Substitutions in a nanobody against a cupin barrel protein

The starting design is a 124-residue nanobody that rests mainly through its CDR3 loop on strands and adjoining loops of its target, a Cupin 2 conserved barrel domain-containing protein from leotiomyceta.

Target sequence: MSQDEAERKVREWGFNSVFTWTDRPNAHYPPHTHAGLTTHLILQGSLTLTYPDDEEPTKLVCGPGFRLDVDAHRRHEVWIGESGCTYVIGE

Starting nanobody: QVQLQESGGGLVQAGGSLKLSCTASGLISSLKAMGWFRQIARKKREFVASIDLDYDDINYLDSVKGRFIISRDDAKNTLYLQMNSLKPEDTAVYYCAAQDHPGPPQMVDWYDYWGQGTQVTVSS

Computed backbone of the complex, before any changes:
């Protein structure tokens, strides 16, 4: 799936602000929140997500083709895989 | 801990140029990235350009590539946005912003520090 095709798909899902981003290998996003629903469509590499406020937090590994939606105000933590991660963000 | 102050906005005719400045003060050694956003009335702030201070990676909004140039002067702790070939659709309040931890530069939520904004008006 090309970047242009993926961005068009995320816009069709109803997100108005859509862009592609690539994180460096092993980047770490400490626990944080967003004001609105965000979507992430993984194109290359992987990321790992946890919700630290869940009763029994687990880690979710997201690879190419996976759609990850994070609800508004839901606190989450992310680790980028060893090969980096390219994904389309919609908000 | 970090204060940002913009200057250089104003009224300009289409096809013209403006250069925005943003001076940073306070605990600026902790900053990881700086950038510019813009806001048209009642719309969300739109990413314009950013520079990563550790890796010197520069990112631009697609519609401004080739027209806008982000740069910095470390001796003056100042970020610049040279805006060329201005169009009426570039009319907005322009904000300087900074991060003290890494994050996608297009996401408003990753910027902890913001200036008060400077108005740019491009007449047709």
């Amino acid at each position: 799936m090309s970047q242009d095709e993926a961005e068009r798909k995320v816009r069709e899902w109803g997100f108005n602000s859509v862009f592609t981003w690539t994180d460096r290998p092993n980047a770490h996003y400490p626990p944080h929140t967003h004001a609105g629903l965000t979507t992430h469509l993984i194109l290359q590499g992987s990321l790992t997500l946890t919700y630290p406020d869940d009763e029994e937090p687990t880690k979710l590994v997201c690879g190419p083709g996976f759609r990850l939606d994070v609800d508004a105000h839901r606190r989450h933590e992310v680790w980028i895989g060893e090969s980096g991660c390219t994904y389309v963000i919609g908000e | 801990q970090v204060q940002l102050q913009e200057s250089g906005g104003g009224l300009v005719q289409a096809g013209g140029s403006l250069k925005l400045s943003c001076t940073a003060s306070g605990l600026i050694s902790s900053l990881k990235a700086m950038g510019w956003f813009r806001q048209i009335a009642r719309k969300k702030r739109e990413f314009v350009a950013s520079i990563d201070l550790d890796y010197d990676d520069i990112n631009y909004l697609d519609s401004v590539k080739g027209r806008f140039i982000i740069s910095r002067d470390d001796a003056k702790n100042t970020l610049y946005l040279q805006m060329n070939s201005l169009k009426p659709e570039d009319t907005a309040v322009y904000y300087c912003a900074a991060q003290d931890h890494p994050g996608p530069p297009q996401m408003v939520d990753w910027y902890d520090y913001w200036g008060q904004g400077t108005q740019v008006t491009v007449s047709s």

Residues are numbered sequentially along each chain, not by an antibody scheme. In the binder's CDR3, P104 lies against target W21, Y29 and I89, P105 against W21, Q106 against F19, and M107 against F19, H34 and I89. Binder D109 hydrogen-bonds to target H34 and the backbone of A35, while binder W110 meets target Y29 and H32. From CDR2, Y55 leans on target R24, and D57 forms a salt bridge with it.

All structures and outcomes here are computed, not measured, and reflect how a structure prediction model rates each variant's interface.

1. What do P104G and M107R do together in CDR3? They are predicted to destabilize the complex severely. P104 and M107 originally cover target F19, W21, Y29, H34 and I89 between them, whereas the variant cannot be placed reliably. Loosening the loop or bringing a charge onto this largely nonpolar surface could each be responsible. The starting sequence remains the working design.

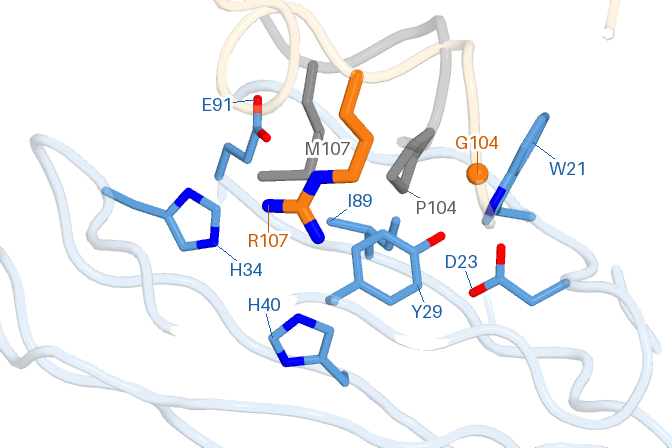
P104G and M107R near target W21, Y29, H34 and I89, with old side chains gray, new ones orange and target residues blue. These views use one predicted model apiece and draw its polar contacts as dashes; the description keeps to bonds found in a majority of the models.

2. How does the CDR3 pair G103L and P104F fare? It is predicted to be highly damaging and is dropped. Binder G103 only grazes target Y29, and P104 fits against W21, Y29 and I89. With two larger side chains, no dependable binding arrangement emerges. Crowding or a changed loop shape is plausible, but neither substitution can be singled out.

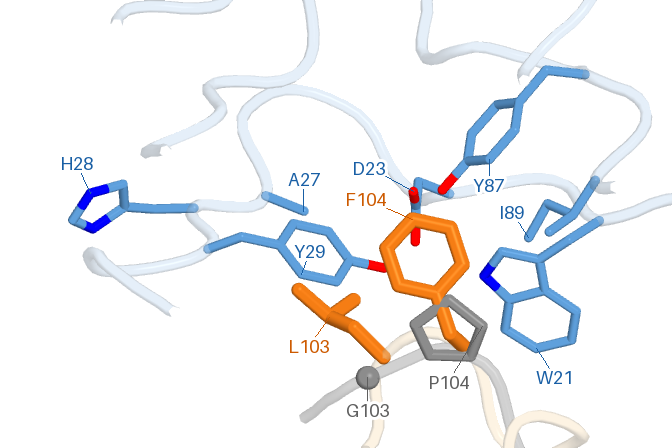
G103L and P104F, overlaid on the earlier design's pose, near target W21, Y29 and I89.

3. What follows from W110F in CDR3? This substitution is predicted to stabilize the complex. Phenylalanine keeps tryptophan's contacts with target Y29 and H32 and also meets H34, suggesting that a single ring fits better among these three side chains. F110 enters the working design.

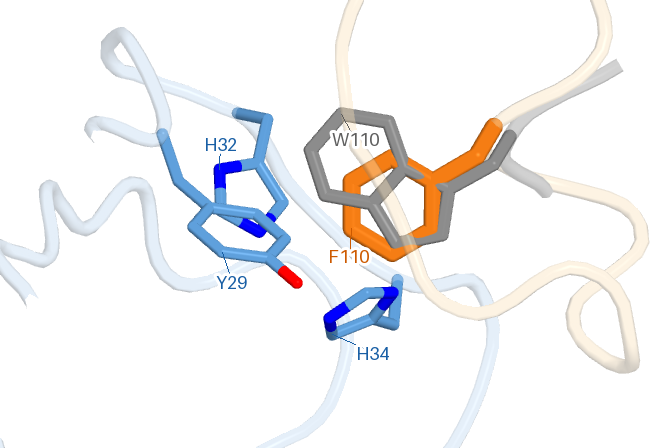
W110F beside target Y29, H32 and H34.

4. Does K32Y in CDR1 make a difference? It is predicted to be tolerated, with essentially no change. Neither lysine nor tyrosine touches the target consistently, which probably explains why exchanging a charge for a ring matters so little. The working design keeps K32.

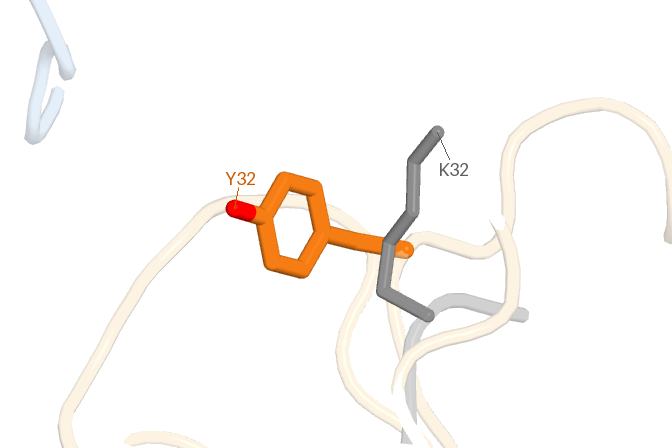
K32Y, with no target residue near enough to draw.

5. What happens when N59V in CDR2 accompanies D109Y in CDR3? A large destabilization is predicted, so neither is kept. Binder N59 skims target W21, while D109 rests on and hydrogen-bonds to H34, close to the like charge of target E91. The variant's placement is uncertain. Losing the more involved aspartate is the likelier cause, though this pair cannot establish that.

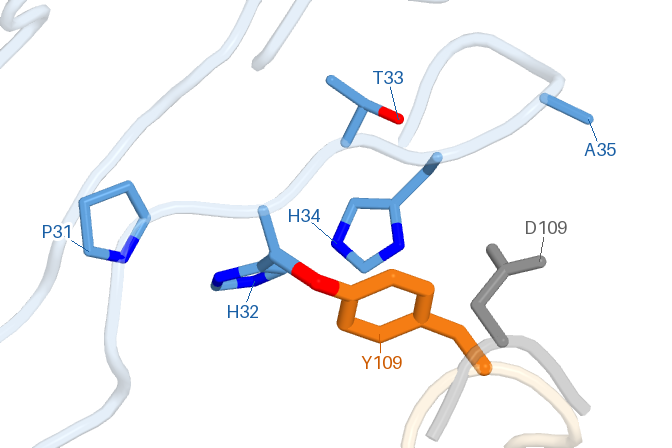
D109Y near target H32, T33, H34 and A35.

6. What is the effect of P104A in CDR3? Alanine is predicted to be damaging. In the working design, the proline reaches target F19, W21, Y29 and I89, but alanine retains only W21. The proline ring appears to fill this hydrophobic patch and may also brace the loop. P104 stays.

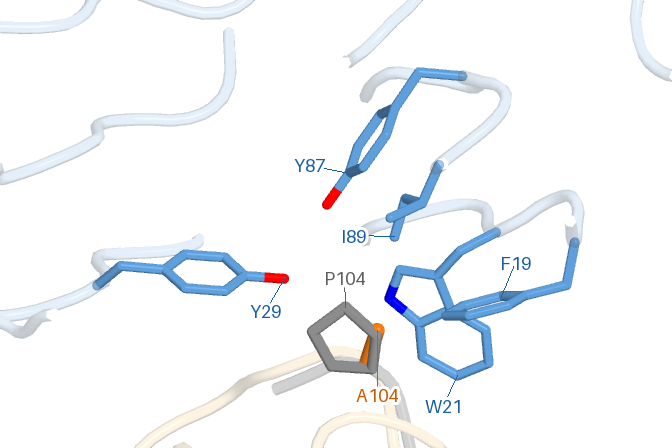
P104A among target F19, W21, Y29, Y87 and I89.

7. How does the complex respond to D109E in CDR3? It is predicted to be strongly destabilized. Aspartate hydrogen-bonds to target H34, whereas the glutamate variant has no trustworthy pose. The charge is unchanged, so the extra methylene may misplace the carboxylate or push it toward target E91. The substitution is discarded.

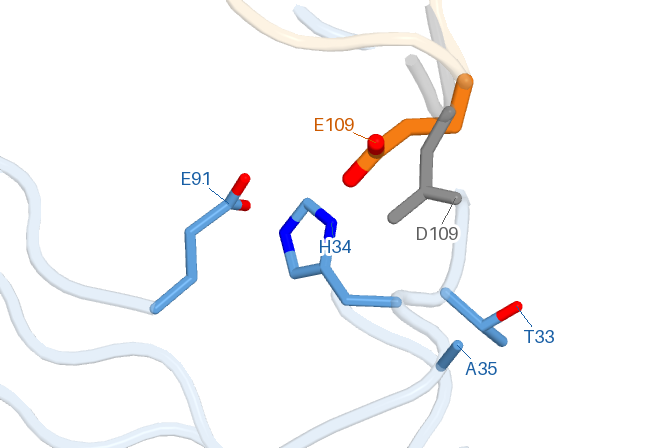
D109E beside target T33, H34, A35 and E91.

8. What about D109S at the same position? Serine is predicted to be damaging, though less so than glutamate. It keeps the hydrogen bond to target H34 and removes the like charge near E91, which binder M107 now touches. However, it loses aspartate's packing against H34, suggesting that the hydrogen bond alone is not enough. D109 is retained.

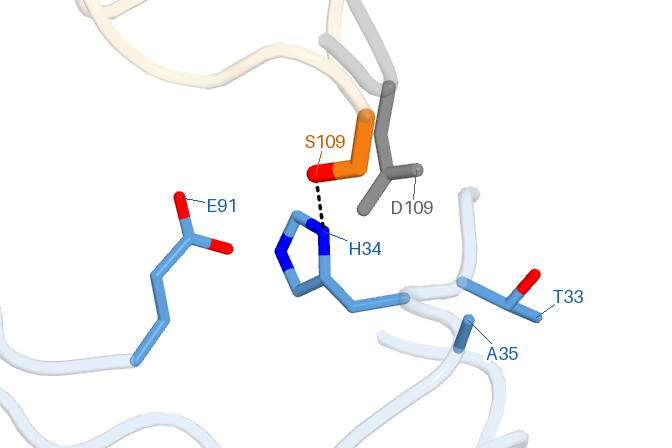
D109S beside target T33, H34, A35 and E91.

9. What comes of pairing D57V in CDR2 with P105R in CDR3? The pair is predicted to destabilize the complex greatly and is set aside. Valine cannot make D57's salt bridge to target R24, and arginine replaces a compact ring lying on target W21. No reliable pose remains, and either loss could account for that.

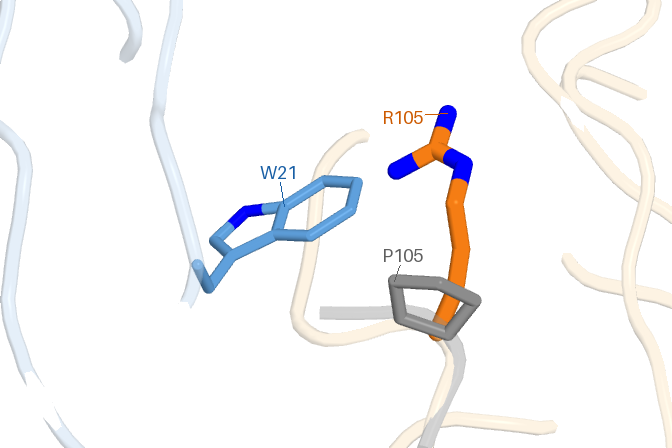
P105R, overlaid on the earlier design's pose, next to target W21.

10. Where does D109Q in CDR3 lead? The prediction is severe damage. Aspartate's contact with target H34 gives way to a complex that cannot be modelled with confidence. Glutamine is neutral but as long as glutamate, so length seems a better explanation for both results than repulsion from target E91. The working design is unchanged.

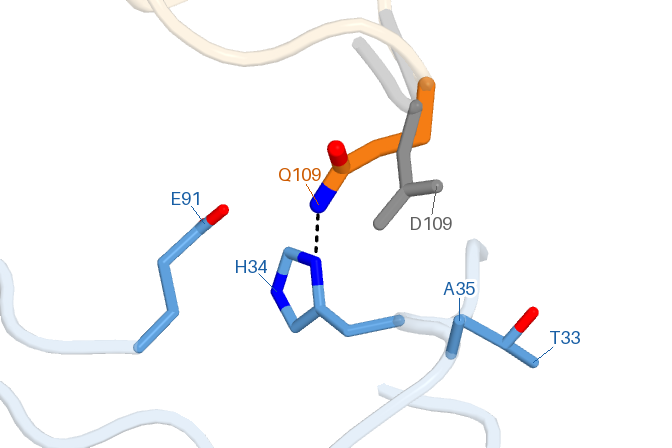
D109Q beside target T33, H34, A35 and E91.

11. How do Q99R and P102I in CDR3 perform? Together they are predicted to be advantageous, and both are carried forward. Binder position 99 has no lasting target contact before or after. P102 only brushes target H28 and Y29, whereas isoleucine settles against A27 and Y29. This added nonpolar contact may outweigh the accompanying loss of binder D109's hydrogen bond to target H34, although the pair alone cannot assign credit.

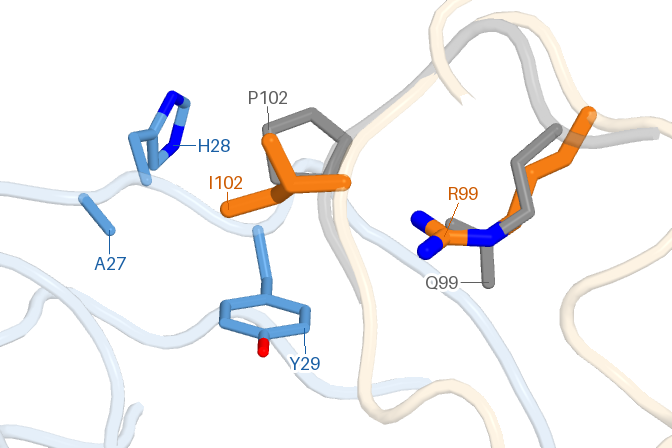
Q99R and P102I, with target A27, H28 and Y29.

12. What if I102P restores the proline while R99 stays? The reversal is predicted to destabilize the complex sharply. Proline lies against target H28 and gives up isoleucine's contacts with A27 and Y29. Because R99 is present in both designs, this points to I102 as the source of the preceding gain. The working design keeps it.

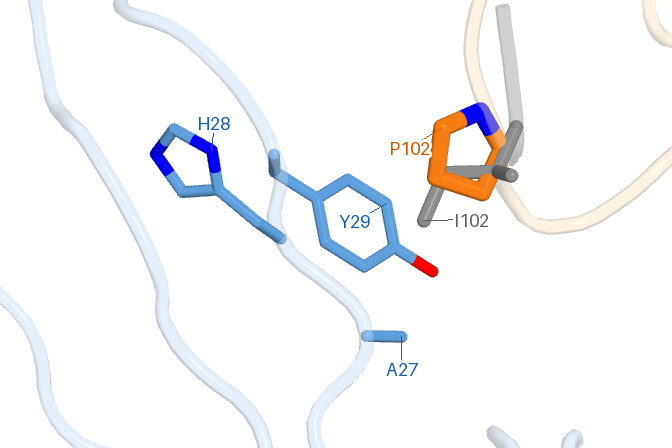
I102P beside target A27, H28 and Y29.

13. Do D56G in CDR2 and A in place of the CDR3 valine, V108A, alter the picture? They are predicted to stabilize the complex, and both join the working design. Neither position contacts the target steadily in either form, but binder D109 regains its hydrogen bond to target H34. An indirect adjustment of the loops is possible, though the contacts do not reveal which substitution matters.

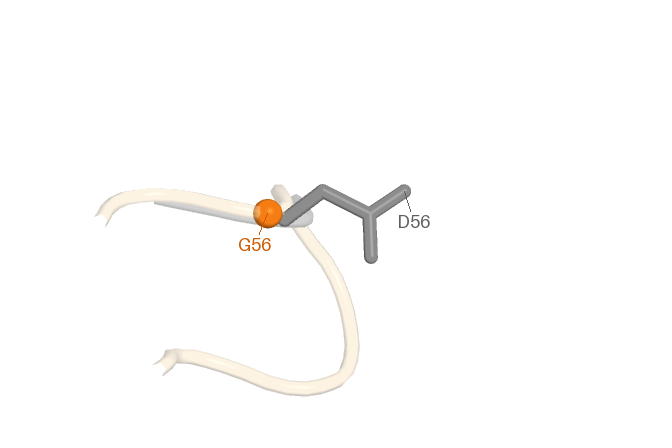
D56G, with no target residue near enough to draw.

14. What does H101G do in CDR3? It is predicted to be tolerated, without a clear gain or loss. Neither histidine nor glycine holds a contact with the target. Binder P104 picks up target F19, apparently to little effect, and H101 stays.

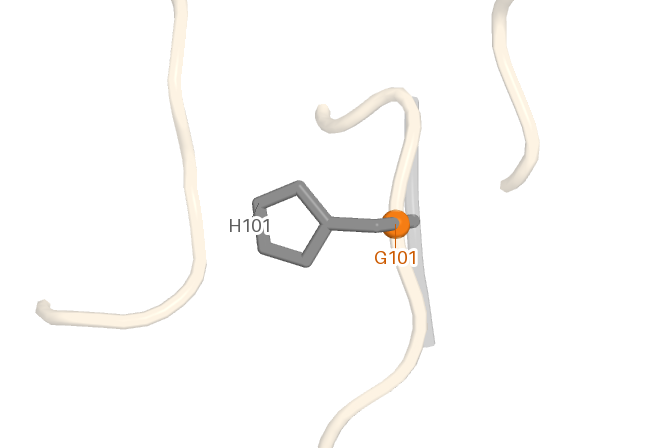
H101G, with no target residue within drawing range.

15. How does D109Y fare on its own? It is predicted to be very damaging and is not adopted. Aspartate hydrogen-bonds to target H34 and the backbone of A35. Tyrosine instead lies along H32, T33 and H34 and bonds to the backbone of T33. Touching more of this target loop apparently does not replace the short aspartate's particular fit.

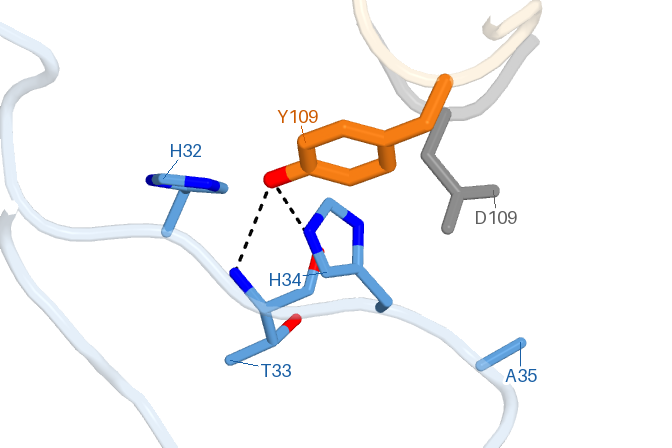
D109Y alongside target H32, T33, H34 and A35.

16. What results from combining P104A and F110N in CDR3? The combination is predicted to destabilize the complex. A104 keeps target W21 but loses Y29 and I89, and N110 only grazes H34 where phenylalanine meets Y29, H32 and H34. Binder Q106 gains a hydrogen bond to the backbone of target T20, seemingly too little to offset the lost packing. Neither substitution is kept.

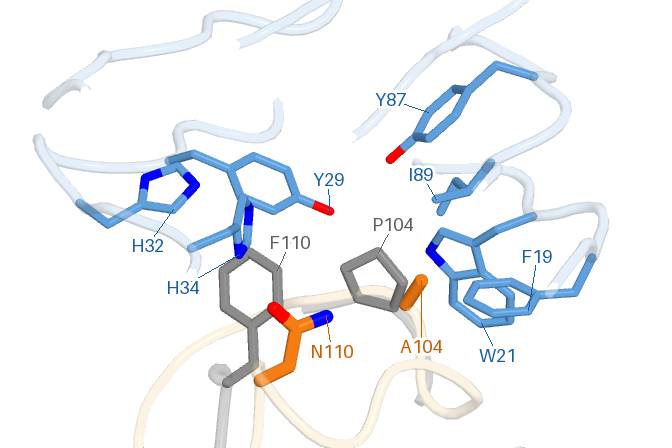
P104A and F110N with target W21, Y29, H32, H34 and I89.

17. What changes with F110Y in CDR3? Tyrosine is predicted to be advantageous and becomes part of the working design. Its ring preserves the contacts with target Y29, H32 and H34, and it adds hydrogen bonds to both histidines. Elsewhere, binder Q106 bonds to the backbone of target T20, while binder M107 leaves target I89. The gain plausibly comes from adding a hydroxyl without sacrificing ring packing.

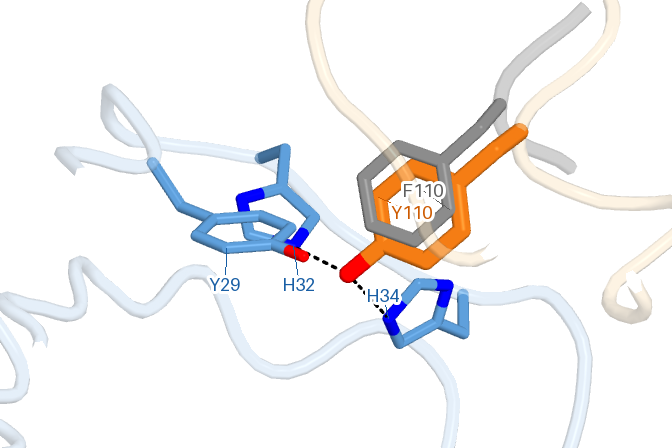
F110Y beside target Y29, H32 and H34.

18. How do A108Y and Y110Q in CDR3 affect the complex? They are predicted to destabilize it markedly, and both are dropped. Binder position 108 still makes no steady contact. Q110 hydrogen-bonds to target H34 and the backbone of T33 but loses the ring's packing. Binder D109 loses its H34 bond and sits near the like charge of E91, and binder Q106 and M107 lose target T20 and E91, respectively. The missing ring is a likely cause, although an indirect effect of A108Y cannot be excluded.

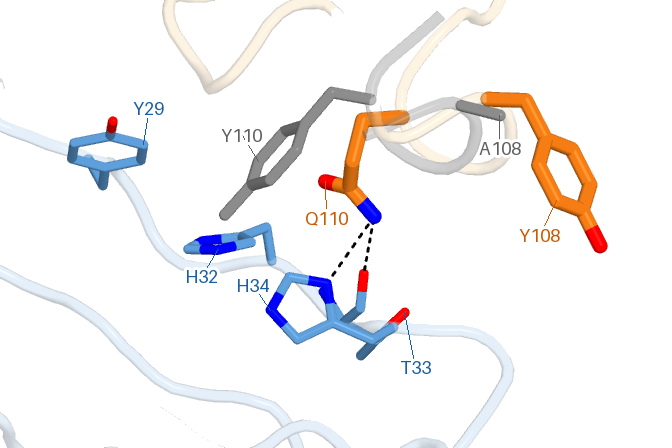
A108Y and Y110Q, with target Y29, H32, T33 and H34.

19. What is the outcome of G103S in CDR3? Serine is predicted to be severely damaging, so G103 stays. Glycine skims target Y29, and serine lightly touches W21 as well. Farther along the loop, binder Q106 and D109 lose their hydrogen bonds to target T20 and H34, and binder M107 trades target E91 for I89. These scattered changes suggest that glycine permits a backbone shape on which the rest of CDR3 depends.

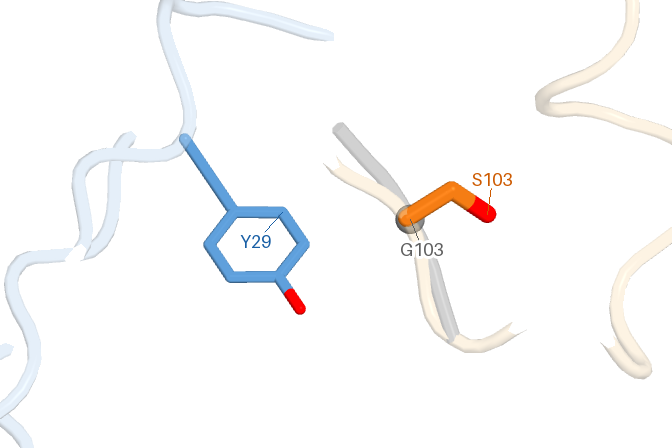
G103S next to target Y29.

The best design overall is the one from trial 17, carrying D56G, Q99R, P102I, V108A and W110Y relative to the start. It is predicted to form a far more stable complex than the starting nanobody, and its interface is modelled with confidence.

Final nanobody: QVQLQESGGGLVQAGGSLKLSCTASGLISSLKAMGWFRQIARKKREFVASIDLDYGDINYLDSVKGRFIISRDDAKNTLYLQMNSLKPEDTAVYYCAARDHIGPPQMADYYDYWGQGTQVTVSS

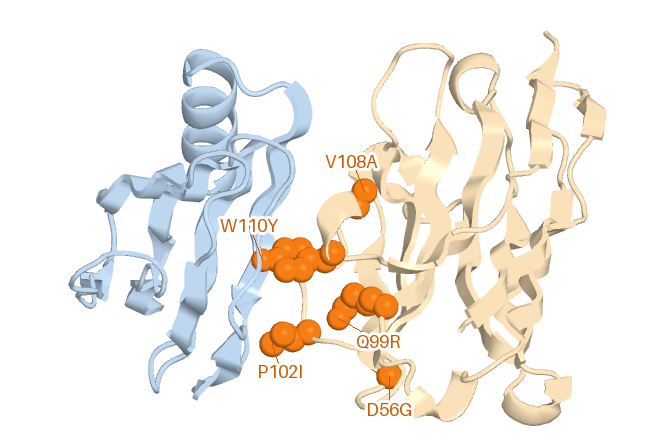
The whole final complex, with the target pale blue, the binder pale orange and side chains that differ from the start as orange spheres.

For this target, the predictions favor a CDR3 that covers the aromatic strand surface with closely fitting nonpolar side chains: isoleucine at 102 against target A27 and Y29, and proline at 104 against W21, Y29 and I89, with glycine between them. At the target's histidine-bearing loop, they favor a short aspartate at 109 for H34 and the A35 backbone, and a tyrosine at 110 that combines ring packing with hydrogen bonds to H32 and H34. Binder P105, Q106 and M107 extend the interface over target F19, T20 and W21, and binder Y55 and D57 engage target R24, though no trial tests these five individually.

The predictions argue against enlarging binder G103, trimming P104, returning to proline at 102, or replacing D109, especially with something longer. Variants that lose the ring at 110 or put arginine at 105 or 107 also fare poorly, although each carries a second substitution.